Researcher: How does a small helical binder cover a surface where exposed aromatic rings lie among charged side chains? The target is a cyclophilin TM1367-like domain-containing protein from Thermoplasmata, and the design is an 82-residue minibinder.

Target: MNRIFVKCGMNKVYAKIVEKNPLTAESILKNLPLKGRAMQWGEEYYFYTDLEIKEENSQTEMEIGDIAYWPKGKAICIFLGETPIGEGKPKAISPVNLFAKLEDKIKIKIEIEEGEEIIIGMA

Starting binder: NVVKFDAEKIKAEVRRKADFEGKNGKDLELAIYYFRQLLDYEADLREAGADAEELDKLSDFVIENEEKVLAELEERRKRERQ

Modeller: It has to bury nonpolar surface while finding partners for polar groups. All structures and outcomes here are computed, not measured. Each mutant of the binder is compared with the baseline, the best design so far.

Researcher: Would Y to W at position 33, with L to I at 39, bind better or worse?

Modeller: Worse, by prediction. On helix 2, Y33 rests against target W41, I85 and I93, and L39 against target Y48. The mutant sits differently, with W33 grazing target K72 and I39 lacking a lasting partner. Either change of shape could be responsible.

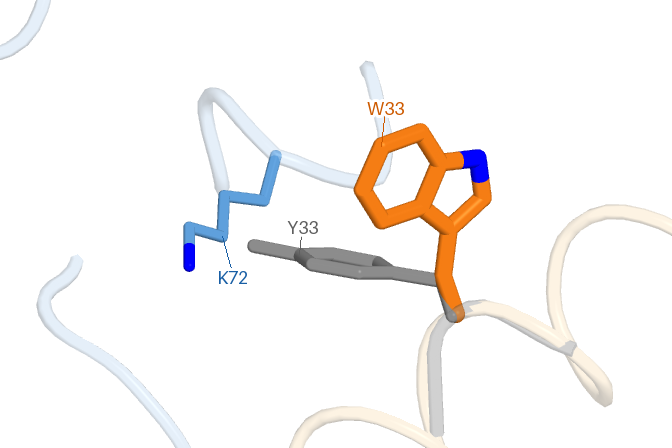
Y to W at position 33 near target K72, with the old binder overlaid on the new pose (old side chain gray, new orange, target blue). The close-ups each come from a single predicted structure, whose polar contacts are dashed; the text counts only contacts that most of the models share.

Researcher: Does R to Y at position 36, with L to F at 39, affect binding at all?

Modeller: Yes, predicted binding weakens greatly. R36, on helix 2, pairs with target E44 and lies against W41, Y46, W70 and I93. Tyrosine cannot supply that charge, though F39 may also contribute. The mutant cannot be placed reliably.

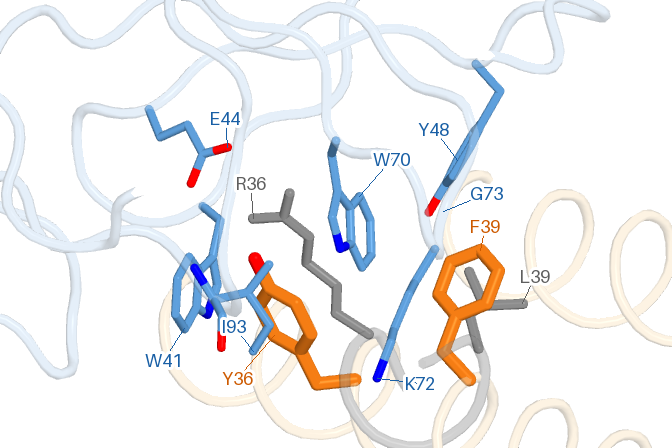
R to Y at 36 and L to F at 39, overlaid on the earlier pose near target W41, E44, Y48 and W70.

Researcher: Is E to A at position 74 harmful or helpful?

Modeller: Very helpful, the predictions say, and it becomes the baseline. E74, on helix 3, sits near target E113, acid against acid. Alanine probably relieves that repulsion, and it nestles against target E114. Binder E66 loses contact with target M39, evidently a tolerable cost.

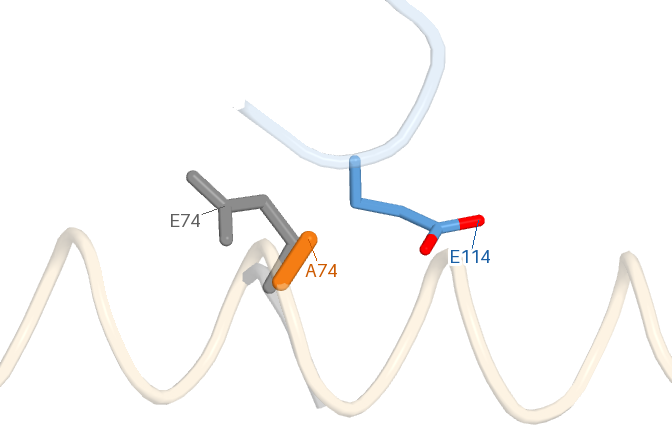
E to A at position 74, beside target E114.

Researcher: Does K to M at position 11 improve the fit?

Modeller: No, predicted binding is about the same, so K11 stays. Neither side chain at this helix 1 position steadily touches the target.

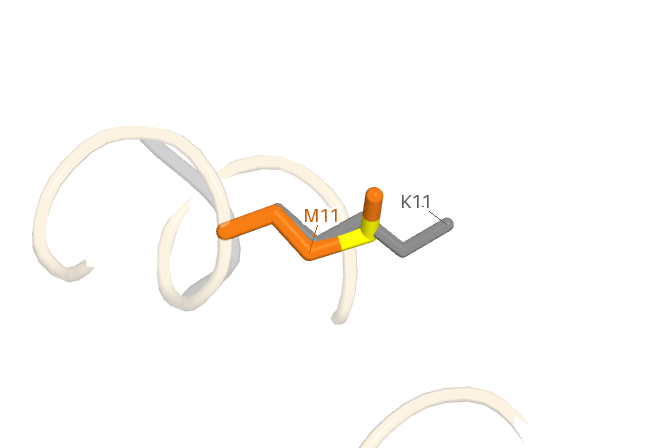
K to M at position 11, with no target residue close enough to draw.

Researcher: With R to N at position 81, does the binder hold on any differently?

Modeller: Not really, as modelled, and R81 stays. Asparagine gives up a salt bridge from the end of helix 3 to target E113, suggesting that this pairing adds little.

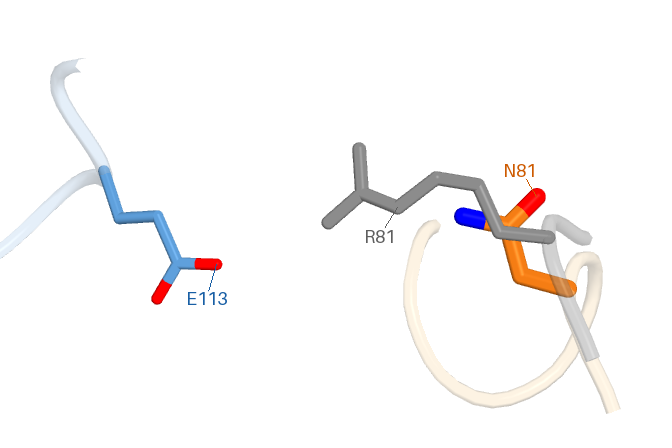
R to N at position 81, beside target E113.

Researcher: Does Y to M at position 33 weaken or strengthen the grip?

Modeller: It sharply weakens the predicted grip. The binder shifts, and M33 meets target W70 instead of W41, I85 and I93. Since the tryptophan mutant also leaves that patch, tyrosine's particular shape may matter.

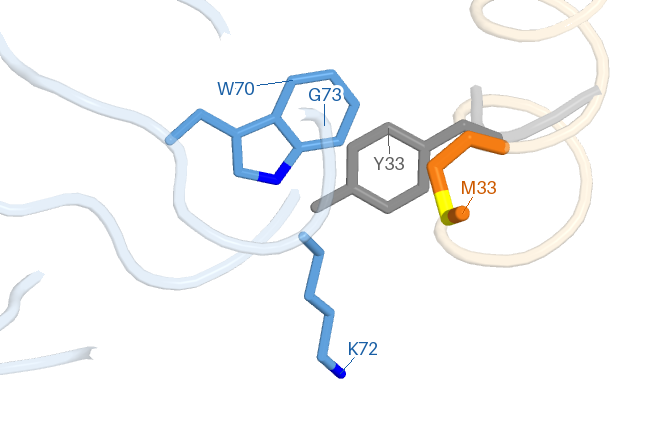
Y to M at 33 near target W70, K72 and G73, with the old binder overlaid on the new pose.

Researcher: Would E to F at position 29, with R to A at 36, bind better or worse?

Modeller: Far worse, by prediction, with no dependable placement. E29, on helix 2, hydrogen-bonds to target W41 and G42 through backbone atoms and touches P84. Alanine lacks arginine's reach and charge, a plausible cause, but the mutations are not separated.

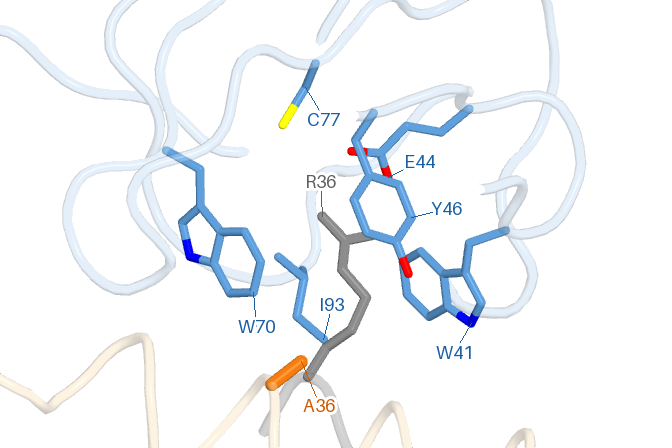
R to A at 36, overlaid on the earlier pose near target W41, E44, Y46 and W70.

Researcher: Does R to G at position 36, with A to E at 74, do anything to binding?

Modeller: Yes, computed binding falls steeply. The binder repositions, and neither residue keeps a stable contact. Glycine removes the bridge to target E44, while glutamate restores an acid already disfavored on its own.

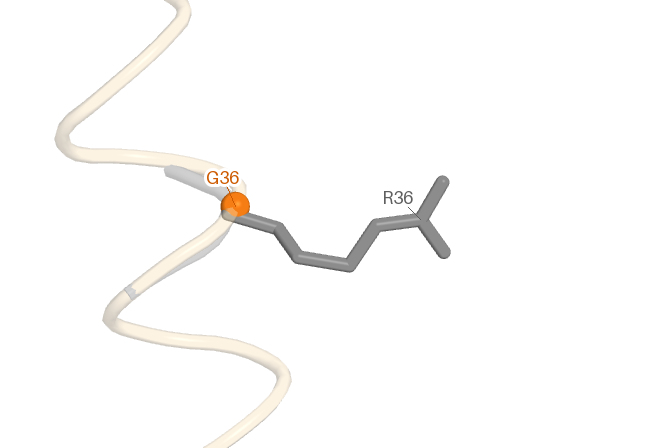
R to G at 36, with the old binder overlaid on the new pose and no target residue nearby.

Researcher: Is D to Y at position 40, with E to V at 66, harmful or helpful?

Modeller: Very harmful, as predicted. D40, on helix 2, forms a salt bridge with target K72 and a hydrogen bond with S94. E66, on helix 3, hydrogen-bonds to target Y46 and Y48. The binder settles elsewhere, with neither replacement engaged.

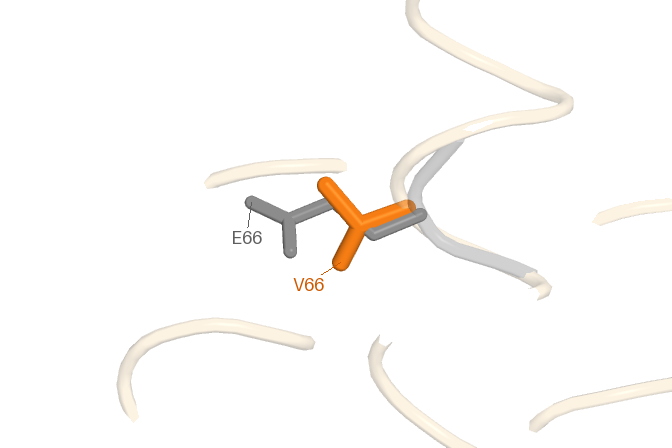
E to V at 66, with the old binder overlaid on the new pose and no target residue nearby.

Researcher: Does R to G at position 36, with R to E at 77, improve complementarity?

Modeller: No, modelled binding worsens greatly. The pose changes, losing both R36's contacts and the hydrogen bond from R77, on helix 3, to target Q40. The charge reversal's own share is unclear.

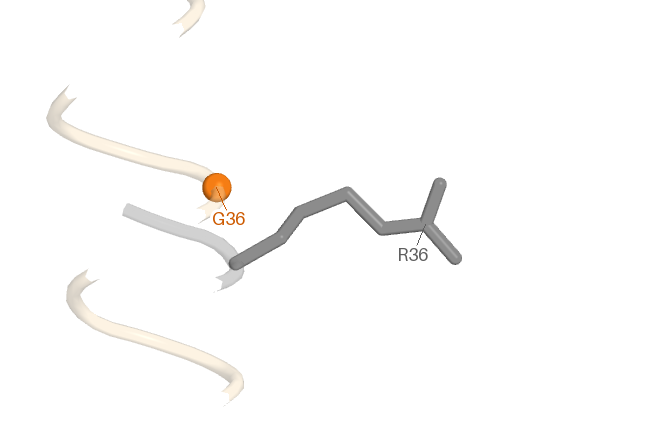
R to G at 36, with the old binder superimposed on the new pose and no target residue in range.

Researcher: With E to L at position 29 and D to E at 40, does the binder hold on differently?

Modeller: Yes, it is predicted to hold better, and both enter the baseline. The longer E40 keeps target K72 and S94 and adds a hydrogen bond to W70. L29 only brushes target W41, while binder E66 regains target M39. The extra reach may help, but neither mutation is isolated.

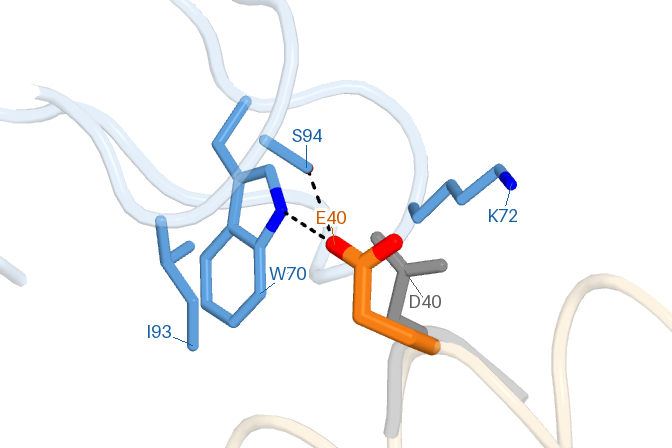
D to E at position 40, among target W70, K72, I93 and S94.

Researcher: Does L to V at position 38, with E to D at 40, weaken or strengthen the grip?

Modeller: It strengthens the predicted grip, giving a new baseline. Position 38, on helix 2, makes no steady contact either way. D40 gives up target W70 but keeps K72 and S94. Binder L29 gains a backbone hydrogen bond to target W41 and contact with P84, while binder R36, E66 and E67 lose target W41, M39 and R37 respectively. These contacts do not clearly explain the gain.

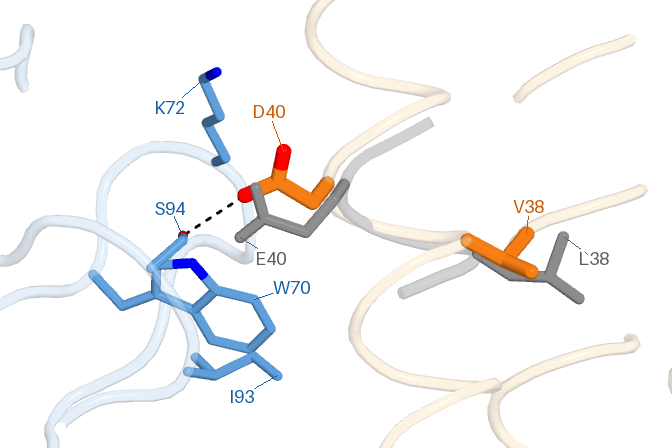
E to D at 40 and L to V at 38, with target W70, K72, I93 and S94.

Researcher: Would L to H at both positions 29 and 70 bind better or worse?

Modeller: Far worse, by prediction. H29 loses target W41 and P84. On helix 3, H70 keeps leucine's contacts with target M39 and E114 and adds hydrogen bonds to Y46 and E114. Binder R77 gains a bridge to target E114, but binder E66 stops leaning on target Y46. The new polar bonds may not repay the lost packing.

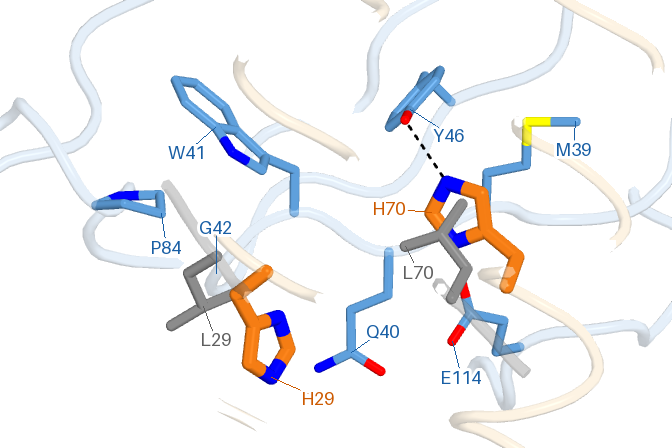
L to H at 29 and 70, with target M39, W41, Y46, P84 and E114.

Researcher: Does D to I at position 40, with E to K at 66, change binding?

Modeller: Yes, expected binding drops drastically, and no trustworthy pose emerges. Isoleucine cannot pair with target K72, and lysine cannot accept hydrogen bonds from the target tyrosines. Either could explain it.

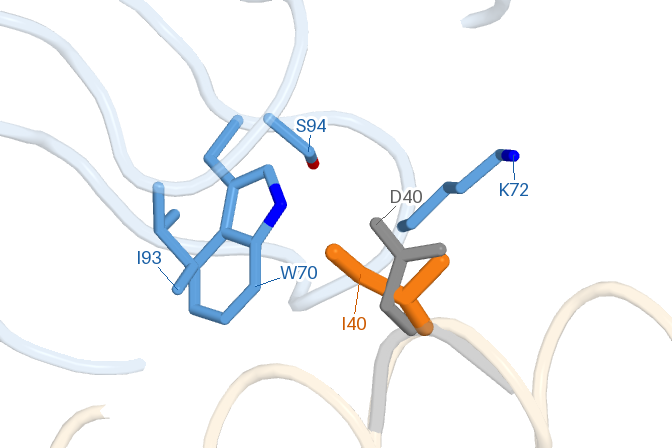
D to I at 40, overlaid on the earlier pose near target W70, K72 and S94.

Researcher: Is R to P at position 36, with D to I at 40, harmful or helpful?

Modeller: Severely harmful in the prediction, leaving the placement uncertain. The charges that these positions offer target E44 and K72 disappear, and proline may also distort helix 2.

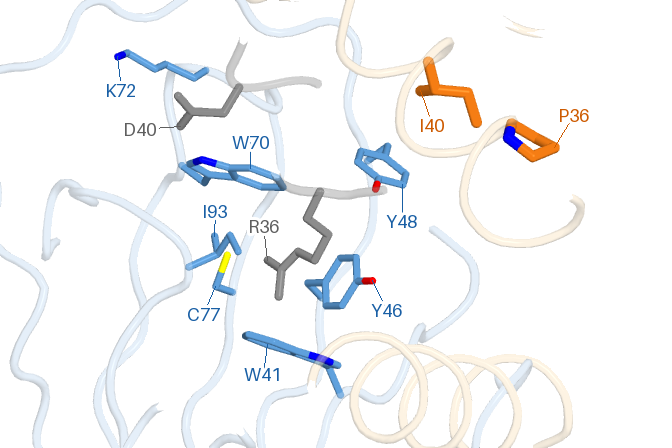
R to P at 36 and D to I at 40, overlaid on the earlier pose near target Y46, W70 and K72.

Researcher: Does D to Q at position 40 improve the fit?

Modeller: No, predicted binding is much worse. Glutamine touches target W70 and K72 and still hydrogen-bonds to S94, but the salt bridge is gone. Binder L29 also loses target W41 and P84. Since both aspartate and glutamate serve here, negative charge appears to be what matters.

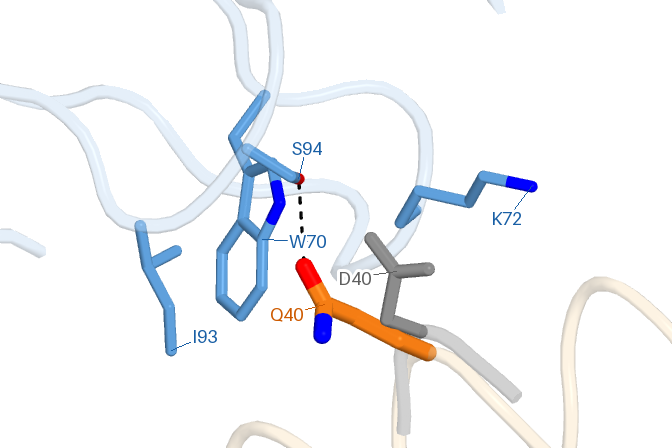
D to Q at position 40, among target W70, K72, I93 and S94.

Researcher: With L to F at position 29 and R to L at 36, does the hold change?

Modeller: Yes, the modelled hold is far weaker, with no convincing placement. Leucine offers nonpolar bulk but cannot pair with target E44. F29 may share the blame.

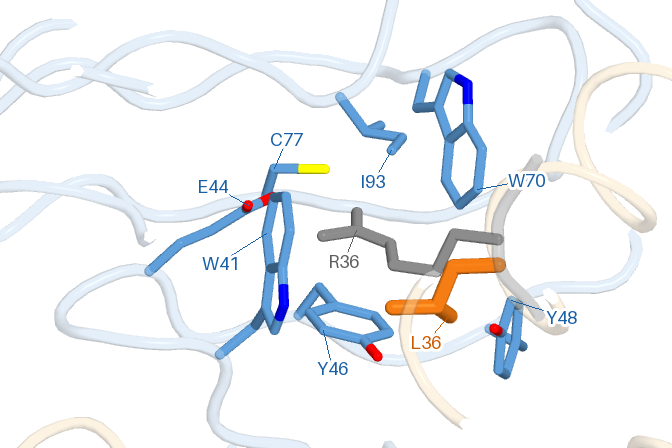
R to L at 36, overlaid on the earlier pose near target E44, Y46, W70 and I93.

Researcher: Which design ranks highest overall?

Modeller: The one with E to L at position 29, L to V at 38 and E to A at 74. Its interface is confidently modelled, and its predicted binding is far better than the start's.

Sequence: NVVKFDAEKIKAEVRRKADFEGKNGKDLLLAIYYFRQVLDYEADLREAGADAEELDKLSDFVIENEEKVLAELAERRKRERQ

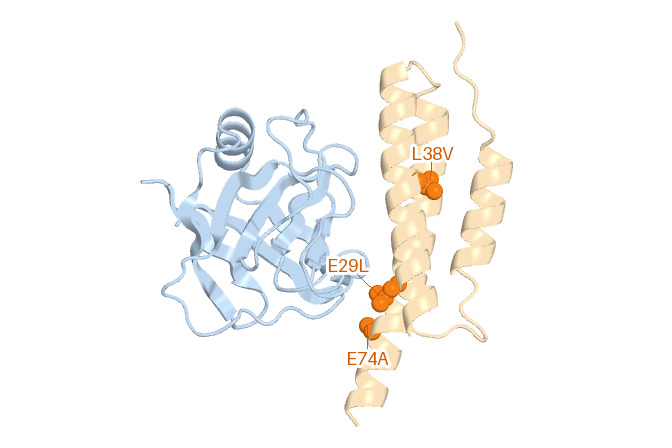
The final complex, with the target pale blue, the binder pale orange and side chains differing from the start as orange spheres.

Researcher: What does this target want from a binder?

Modeller: On helix 2, the predictions favor tyrosine at 33 against target W41, I85 and I93, an acid at 40 for target K72, and arginine at 36 reaching past the aromatic rings to target E44. On helix 3, they favor a small neutral residue at 74, glutamate at 66 for target Y46 and Y48, and leucine at 70 against target M39. Support for R36, E66 and L70, as for L29 and V38, comes only from paired mutations. The predictions argue against stripping the charge from 36 or 40, reshaping 33, or placing an acid at 74 beside target E113.